# A minibinder against a Ferroplasmaceae dehydrogenase

A phenylalanine, the only aromatic residue in the site, lay among leucines and an isoleucine on a largely helical face of the target, a dehydrogenase from Ferroplasmaceae. Charged and polar residues bordered this hydrophobic patch.

Target sequence: MSEILEIAKMDPEKRKDEMLKLLGEILKQDDNTKVSTMKNLIMEMSKADDKTYIGLCTTNMTIASSLPDNQLSAFVSLRMRANSELPDDIKSRDMKMIQETLNELPADVKQRMMKFMGN

Starting binder, 69 residues: MTVKEFIKKLKDGKEDKAEQPFYALYYFRQLVKKANDEDEGLEERFDRLMISNDEKEIVKILEKLLKKL

Co-folded model of the target and the binder:
């Protein structure tokens, strides 16, 4: 079982801690490696059922909503670039899971995320 | 990197801008747990300080929690 799927099985508070560490480590990498690493994470997430996938997205969007504007903008840009480079079926599902997650988020988290997601 | 080293970097403005907010949130959560802090709403307040990028208040909270250990 991959690291991201193991994290997905954790209770929400521990999942948040582990994702903070993982995302911090990704951002140490150079730009091309960041994108490749993020793509691999999404491809691993795509092996999960919808509930697990949405849970991971909820954790990541909750984390991102606490970032300063410039860091949130950069993070969203990285995430969307990784999505755009995925195989079509994985890309389409990723977009669907993101939309379903946005629909379930608390209003303030959703509003902040939508501000930076291609509006 | 230790939490003390991170706090020093934040005070000096020498932290890596890309990864800094993730580590700030991580260390905050670990310190709250270790200090067994019972201040309801502290996490929400910390998140607002992160969003506004109020580094001085962020450091103040982290140092206060660290002293409780």
């Amino acid at each position: 079982m991959s690291e991201i799927l193991e994290i997905a099985k954790m209770d929400p508070e521990k999942r948040k801690d582990e994702m903070l560490k993982l995302l911090g480590e990704i951002l140490k990498q150079d730009d091309n490696t960041k994108v490749s690493t993020m793509k691999n994470l999404i491809m691993e997430m795509s092996k999960a059922d919808d509930k697990t996938y949405i849970g991971l997205c909820t954790t990541n969007m909750t984390i991102a909503s606490s970032l300063p504007d410039n860091q949130l903008s950069a993070f969203v840009s990285l995430r969307m670039r990784a999505n755009s480079e995925l195989p079509d079926d994985i890309k389409s599902r990723d977009m669907k899971m993101i939309q379903e997650t946005l629909n379930e988020l608390p209003a303030d988290v959703k509003q902040r995320m939508m501000k930076f997601m291609g509006n | 990197m230790t939490v003390k080293e991170f706090i020093k970097k934040l005070k000096d403005g020498k932290e890596d801008k890309a990864e800094q907010p993730f580590y700030a949130l991580y260390y905050f959560r670990q310190l709250v747990k270790k200090a067994n802090d019972e201040d309801e709403g502290l996490e929400e307040r910390f998140d607002r300080l992160m969003i506004s990028n109020d580094e001085k208040e962020i450091v103040k909270i982290l140092e206060k929690l660290l002293k409780k250990l």

The binder's second helix lay across the patch, with F22 reaching that phenylalanine, target F75, while its third helix passed target S66. Each mutant was compared with the working design, the best one up to that point. All structures were modelled, and computation rather than experiment decided whether a mutation strengthened, weakened or maintained binding.

## 1. L25->M

L25->M ranked worse than the starting design. In the second helix, leucine had rested against target L20 and S66; methionine kept both and added L67. Elsewhere, binder F22 lost target G24, Y23 its hydrogen bond to target K28, and E43 its salt bridge to target K16. The longer side chain may have disturbed the surrounding fit.

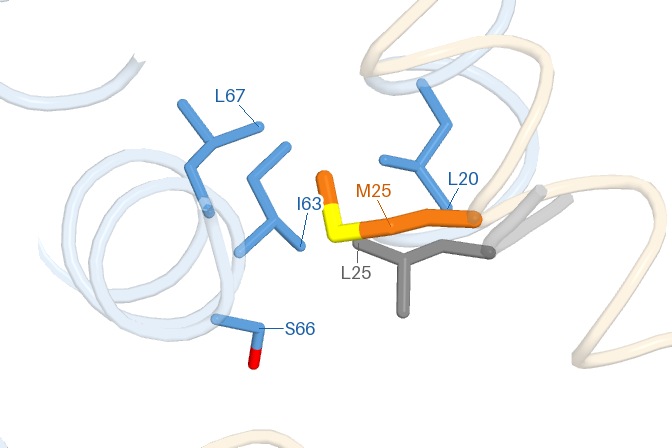
L25->M near target L20, I63, S66 and L67, with the old side chain gray, the new one orange and target residues blue. Throughout, dashed lines are the polar contacts of just the one model drawn; the text follows the consensus of the predictions, so the two can differ.

## 2. I51->E

I51->E was predicted to be very harmful. Isoleucine, in the third helix, had touched target S66 and R112. Glutamate might have been expected to pair with that arginine, but the binder could no longer be placed reliably, leaving no contacts to explain the result.

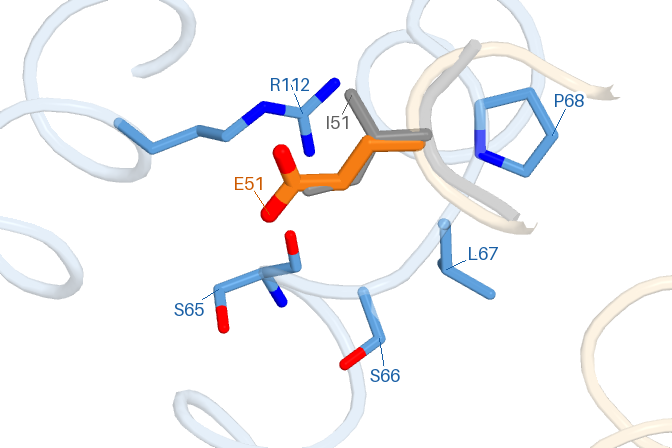
I51->E laid onto the earlier pose, near target S66, P68 and R112.

## 3. Y26->E

With Y26->E, the design ranked far worse and had no dependable binding mode. The second-helix tyrosine had covered target D17, L20 and K21. Glutamate offered much less surface for that packing and probably brought a negative charge too close to D17.

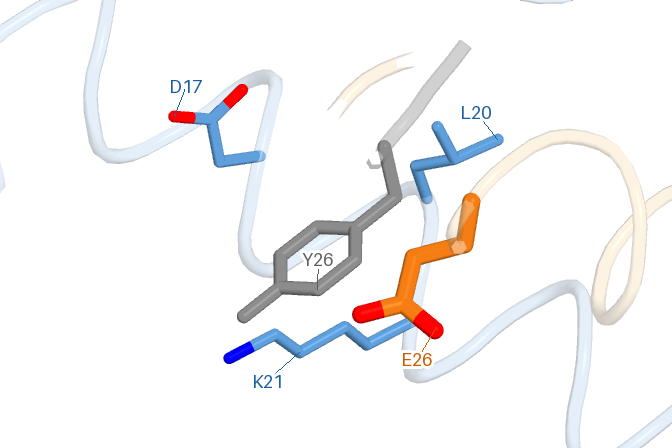
Y26->E beside target D17, L20 and K21.

## 4. F22->N

F22->N also ranked far worse, and the modelled arrangement became uncertain. Phenylalanine had filled the hydrophobic center of the site, against target L23, G24, L27, I63, L67 and F75. A small polar amide presumably left that space unfilled and found few hydrogen-bond partners there.

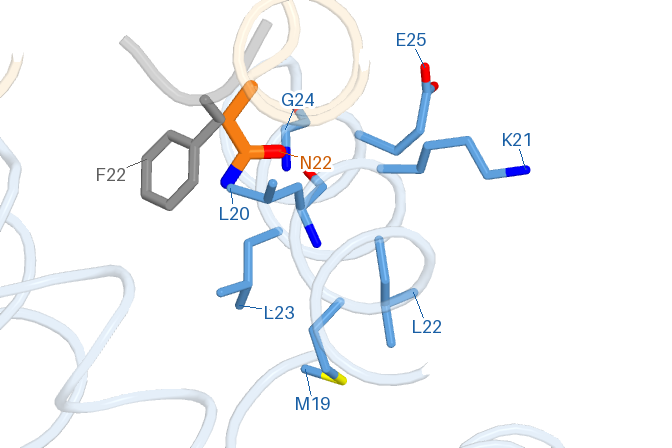
F22->N superimposed on the earlier pose, near target L20, L23 and G24.

## 5. I51->R

I51->R was predicted to be helpful and became the working design. Arginine kept isoleucine's contacts with target S66 and R112, despite sharing the latter's charge, and added a hydrogen bond to the backbone of S65. Binder A18 gained target L27, while L25 lost S66. Arginine's flexibility may have suited this spot, though the contacts singled out no cause.

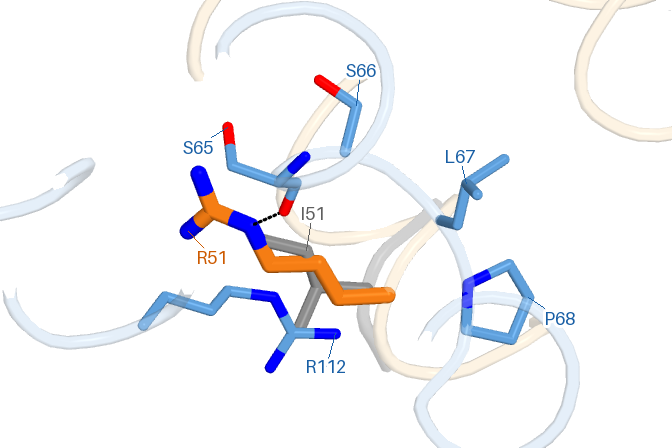
I51->R with target S65, S66 and R112.

## 6. F22->W

The F22->W mutant ranked far worse than the new working design. Tryptophan kept most of phenylalanine's hydrophobic partners but exchanged target G24 for L20. Binder A18 also left target L27, and P21 left target L67. The larger ring probably wedged the helix away from a pocket that phenylalanine already filled.

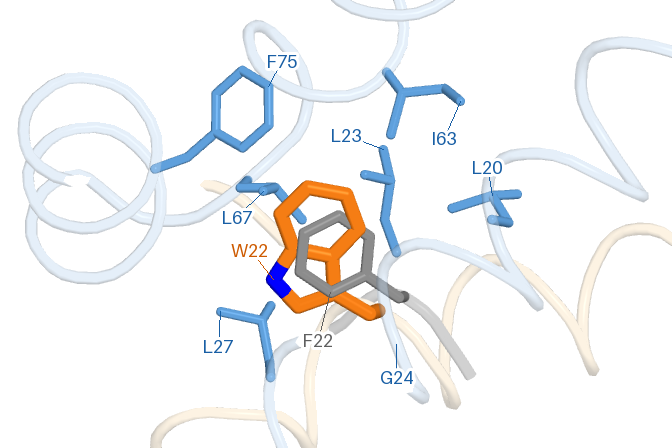
F22->W among target L20, L23, G24, L27, I63, L67 and F75.

## 7. P21->Y

P21->Y was predicted to be harmless, but brought no gain and was not kept. Early in the second helix, tyrosine met the same target residues as proline: L67, P68 and Q71. Binder E19 replaced A18 against target L27, and M50 reached target S66. Either ring apparently supplied adequate nonpolar surface.

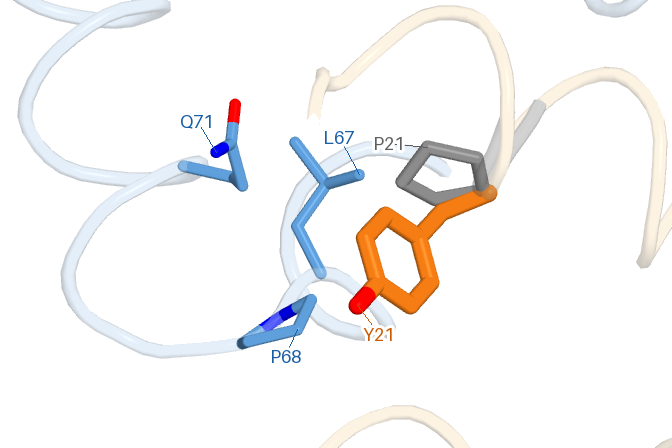
P21->Y against target L67, P68 and Q71.

## 8. R51->W

For R51->W, the prediction was strongly harmful. Tryptophan still touched target S66 and hydrogen-bonded to its backbone, but gave up arginine's links to S65 and R112. Binder A18 lost target L27 as well. A broad, rigid ring may have been hard to accommodate beside the third helix.

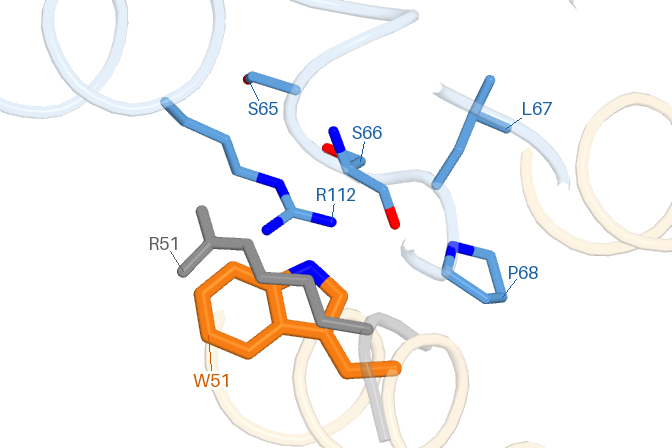
R51->W near target S65, S66 and R112.

## 9. Y26->H

Y26->H ranked worse. Histidine preserved tyrosine's packing against target L20 and K21 but no longer reached D17. The penalty was milder than with glutamate, suggesting that a smaller ring supplied part of the needed coverage.

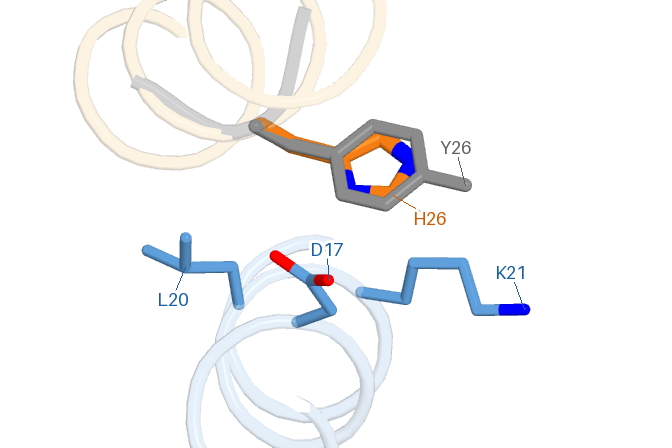
Y26->H facing target D17, L20 and K21.

## 10. R29->K

Although it conserved charge, R29->K was predicted to be harmful. In the second helix, arginine had formed salt bridges with target E13 and D17 and a hydrogen bond to the E13 backbone, while lying against K16. Lysine kept the salt bridges and K16 contact and added L20, but lost the hydrogen bond. Arginine's broader set of donors probably fitted this acidic patch better.

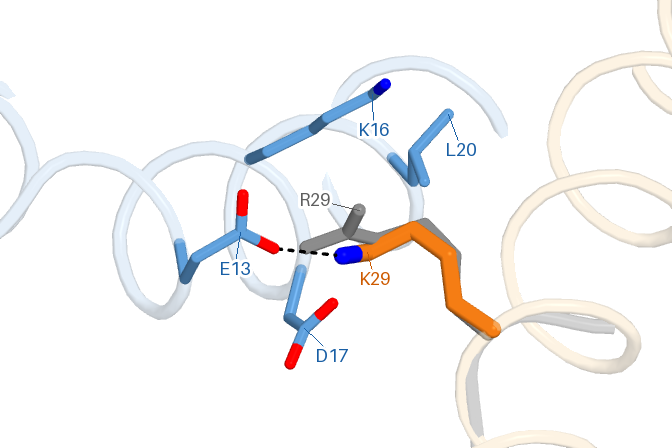
R29->K with target E13, K16, D17 and L20.

## 11. E19->K

The charge reversal E19->K ranked about level with the working design, which stayed unchanged. At the beginning of the second helix, lysine lay against target G24 and K28 as glutamate had, now with like charges close together. Binder Y23 lost its hydrogen bond and packing with K28. Neither that contact nor the charge at position 19 seemed decisive.

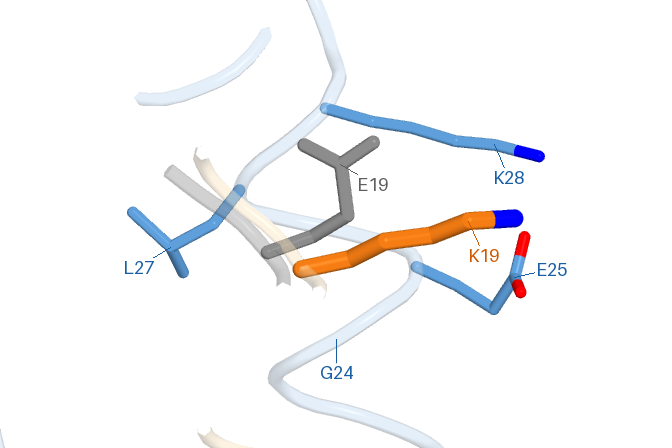
E19->K beside target G24 and K28.

## 12. R51->G

R51->G ranked worse. Arginine's contacts with target S65, S66 and R112 gave way to a main-chain hydrogen bond with S66. Removing the side chain altogether may have cost local packing or loosened the third helix, since glycine favors helices poorly.

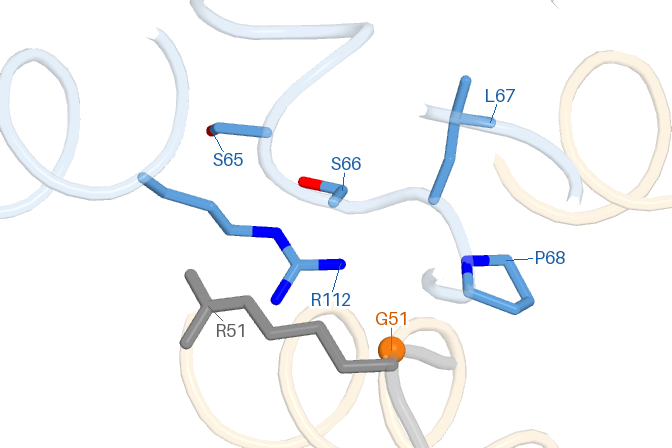
R51->G near target S65, S66 and R112.

## 13. F22->Q

F22->Q was predicted to be severely harmful, and no trustworthy complex emerged. Although longer than asparagine, glutamine likewise offered a polar amide where phenylalanine had met target L23, L27, I63, L67 and F75. Together with tryptophan, these mutants suggested a pocket selective for both size and hydrophobicity.

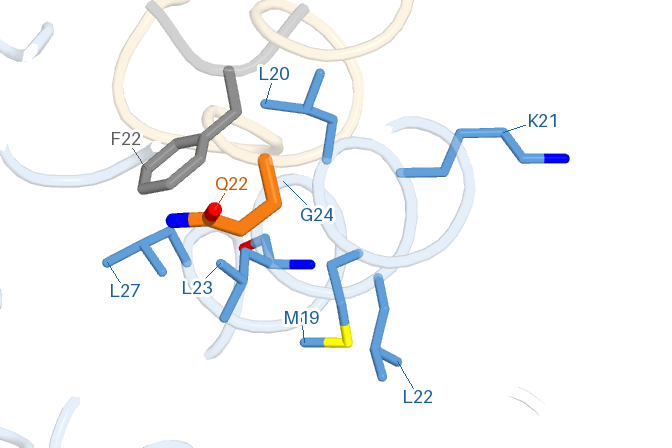
F22->Q overlaid on the earlier pose, near target L23, G24 and L27.

## 14. R51->A

R51->A came out as harmless in the prediction, and the working design retained arginine. Like glycine, alanine replaced arginine's contacts with a main-chain hydrogen bond to target S66; here binder D47 also gained packing against S66. Arginine's reach to S65 and R112 therefore appeared dispensable, and alanine's stronger helix preference may explain its advantage over glycine.

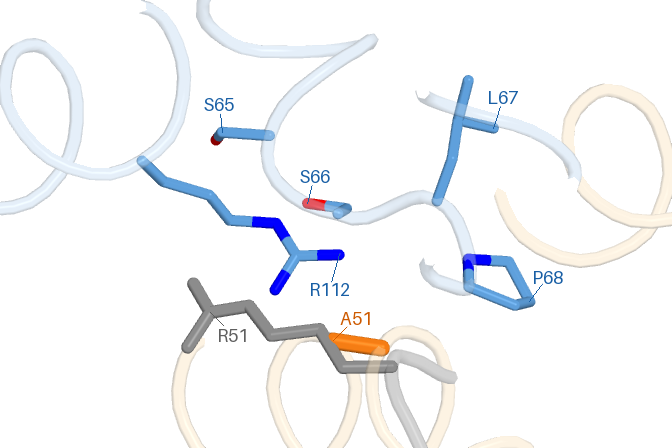
R51->A alongside target S65, S66 and R112.

## 15. N53->L

The loop mutation N53->L ranked far worse. Asparagine, just past the third helix, had rested on target P68, which leucine only grazed. Binder A18, E19 and P21 also lost target L27, G24 and L67, respectively. Asparagine may have supported a loop shape that helped seat the whole binder.

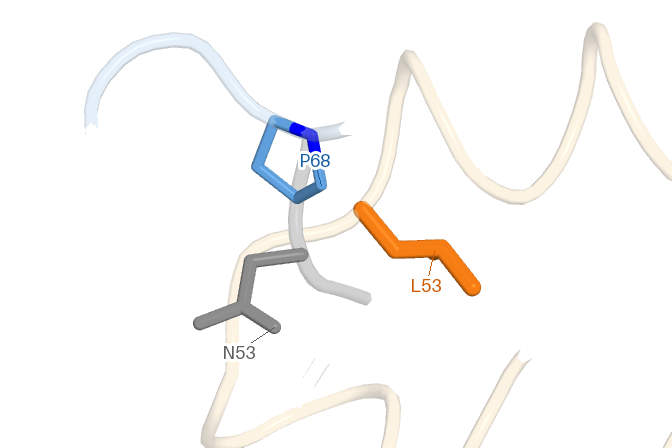
N53->L next to target P68.

## 16. A18->D

A18->D ranked better and joined R51 in the working design. In the loop before the second helix, aspartate kept alanine's contact with target L27 and added a salt bridge to target K34, the likely source of the gain. Binder E19 also reached L27. These changes evidently outweighed the lost hydrogen bonds from binder Y23 to target K28 and from R51 to target S65.

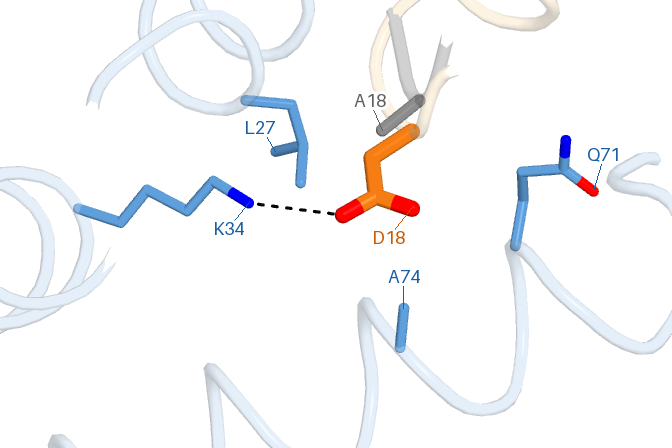
A18->D with target L27, K34, Q71 and A74.

## 17. R29->K

Repeated with D18 in place, R29->K was again predicted to be harmful, so arginine stayed. Lysine bridged to target D17 and touched K16 and L20, but this time lost both the salt bridge and the backbone hydrogen bond with E13. That backbone bond was missing in both lysine mutants, and binder L25 regaining target S66 compensated in neither.

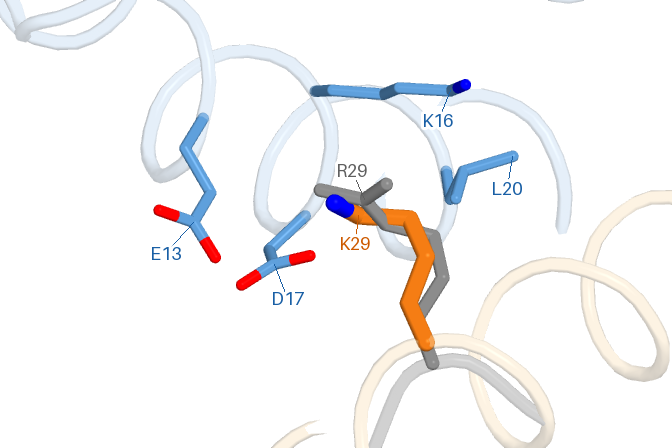
R29->K among target E13, K16, D17 and L20.

## What the predictions favored

The best design combined I51->R and A18->D. It ranked far better than the start, and its interface was predicted with confidence.

Final binder: MTVKEFIKKLKDGKEDKDEQPFYALYYFRQLVKKANDEDEGLEERFDRLMRSNDEKEIVKILEKLLKKL

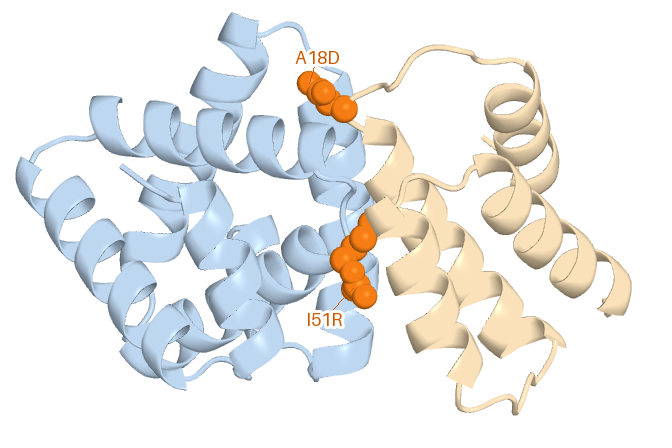
The final complex, with the target pale blue, the binder pale orange and side chains differing from the start as orange spheres.

At the center, the predictions favored phenylalanine at binder position 22, in the pocket lined by target L23, L27, I63, L67 and F75. Next to it they preferred leucine over methionine at 25, and tyrosine at 26 to cover target D17, L20 and K21.

Around that core, they favored complementary charges: aspartate at binder position 18 for target K34, and arginine at 29 for target E13 and D17. Binder Q30 and K33 also engaged D17, and E43 paired with target K16, though these positions went untested. Near target S66 and P68, arginine or alanine suited position 51, and asparagine suited 53. Positions 19 and 21 accepted lysine and tyrosine, respectively, without benefit.

The predictions argued most strongly against polar amides or an oversized ring at 22, glutamate at 26, glutamate or tryptophan at 51, and leucine at 53. Histidine at 26, lysine at 29 and glycine at 51 carried smaller but clear predicted costs.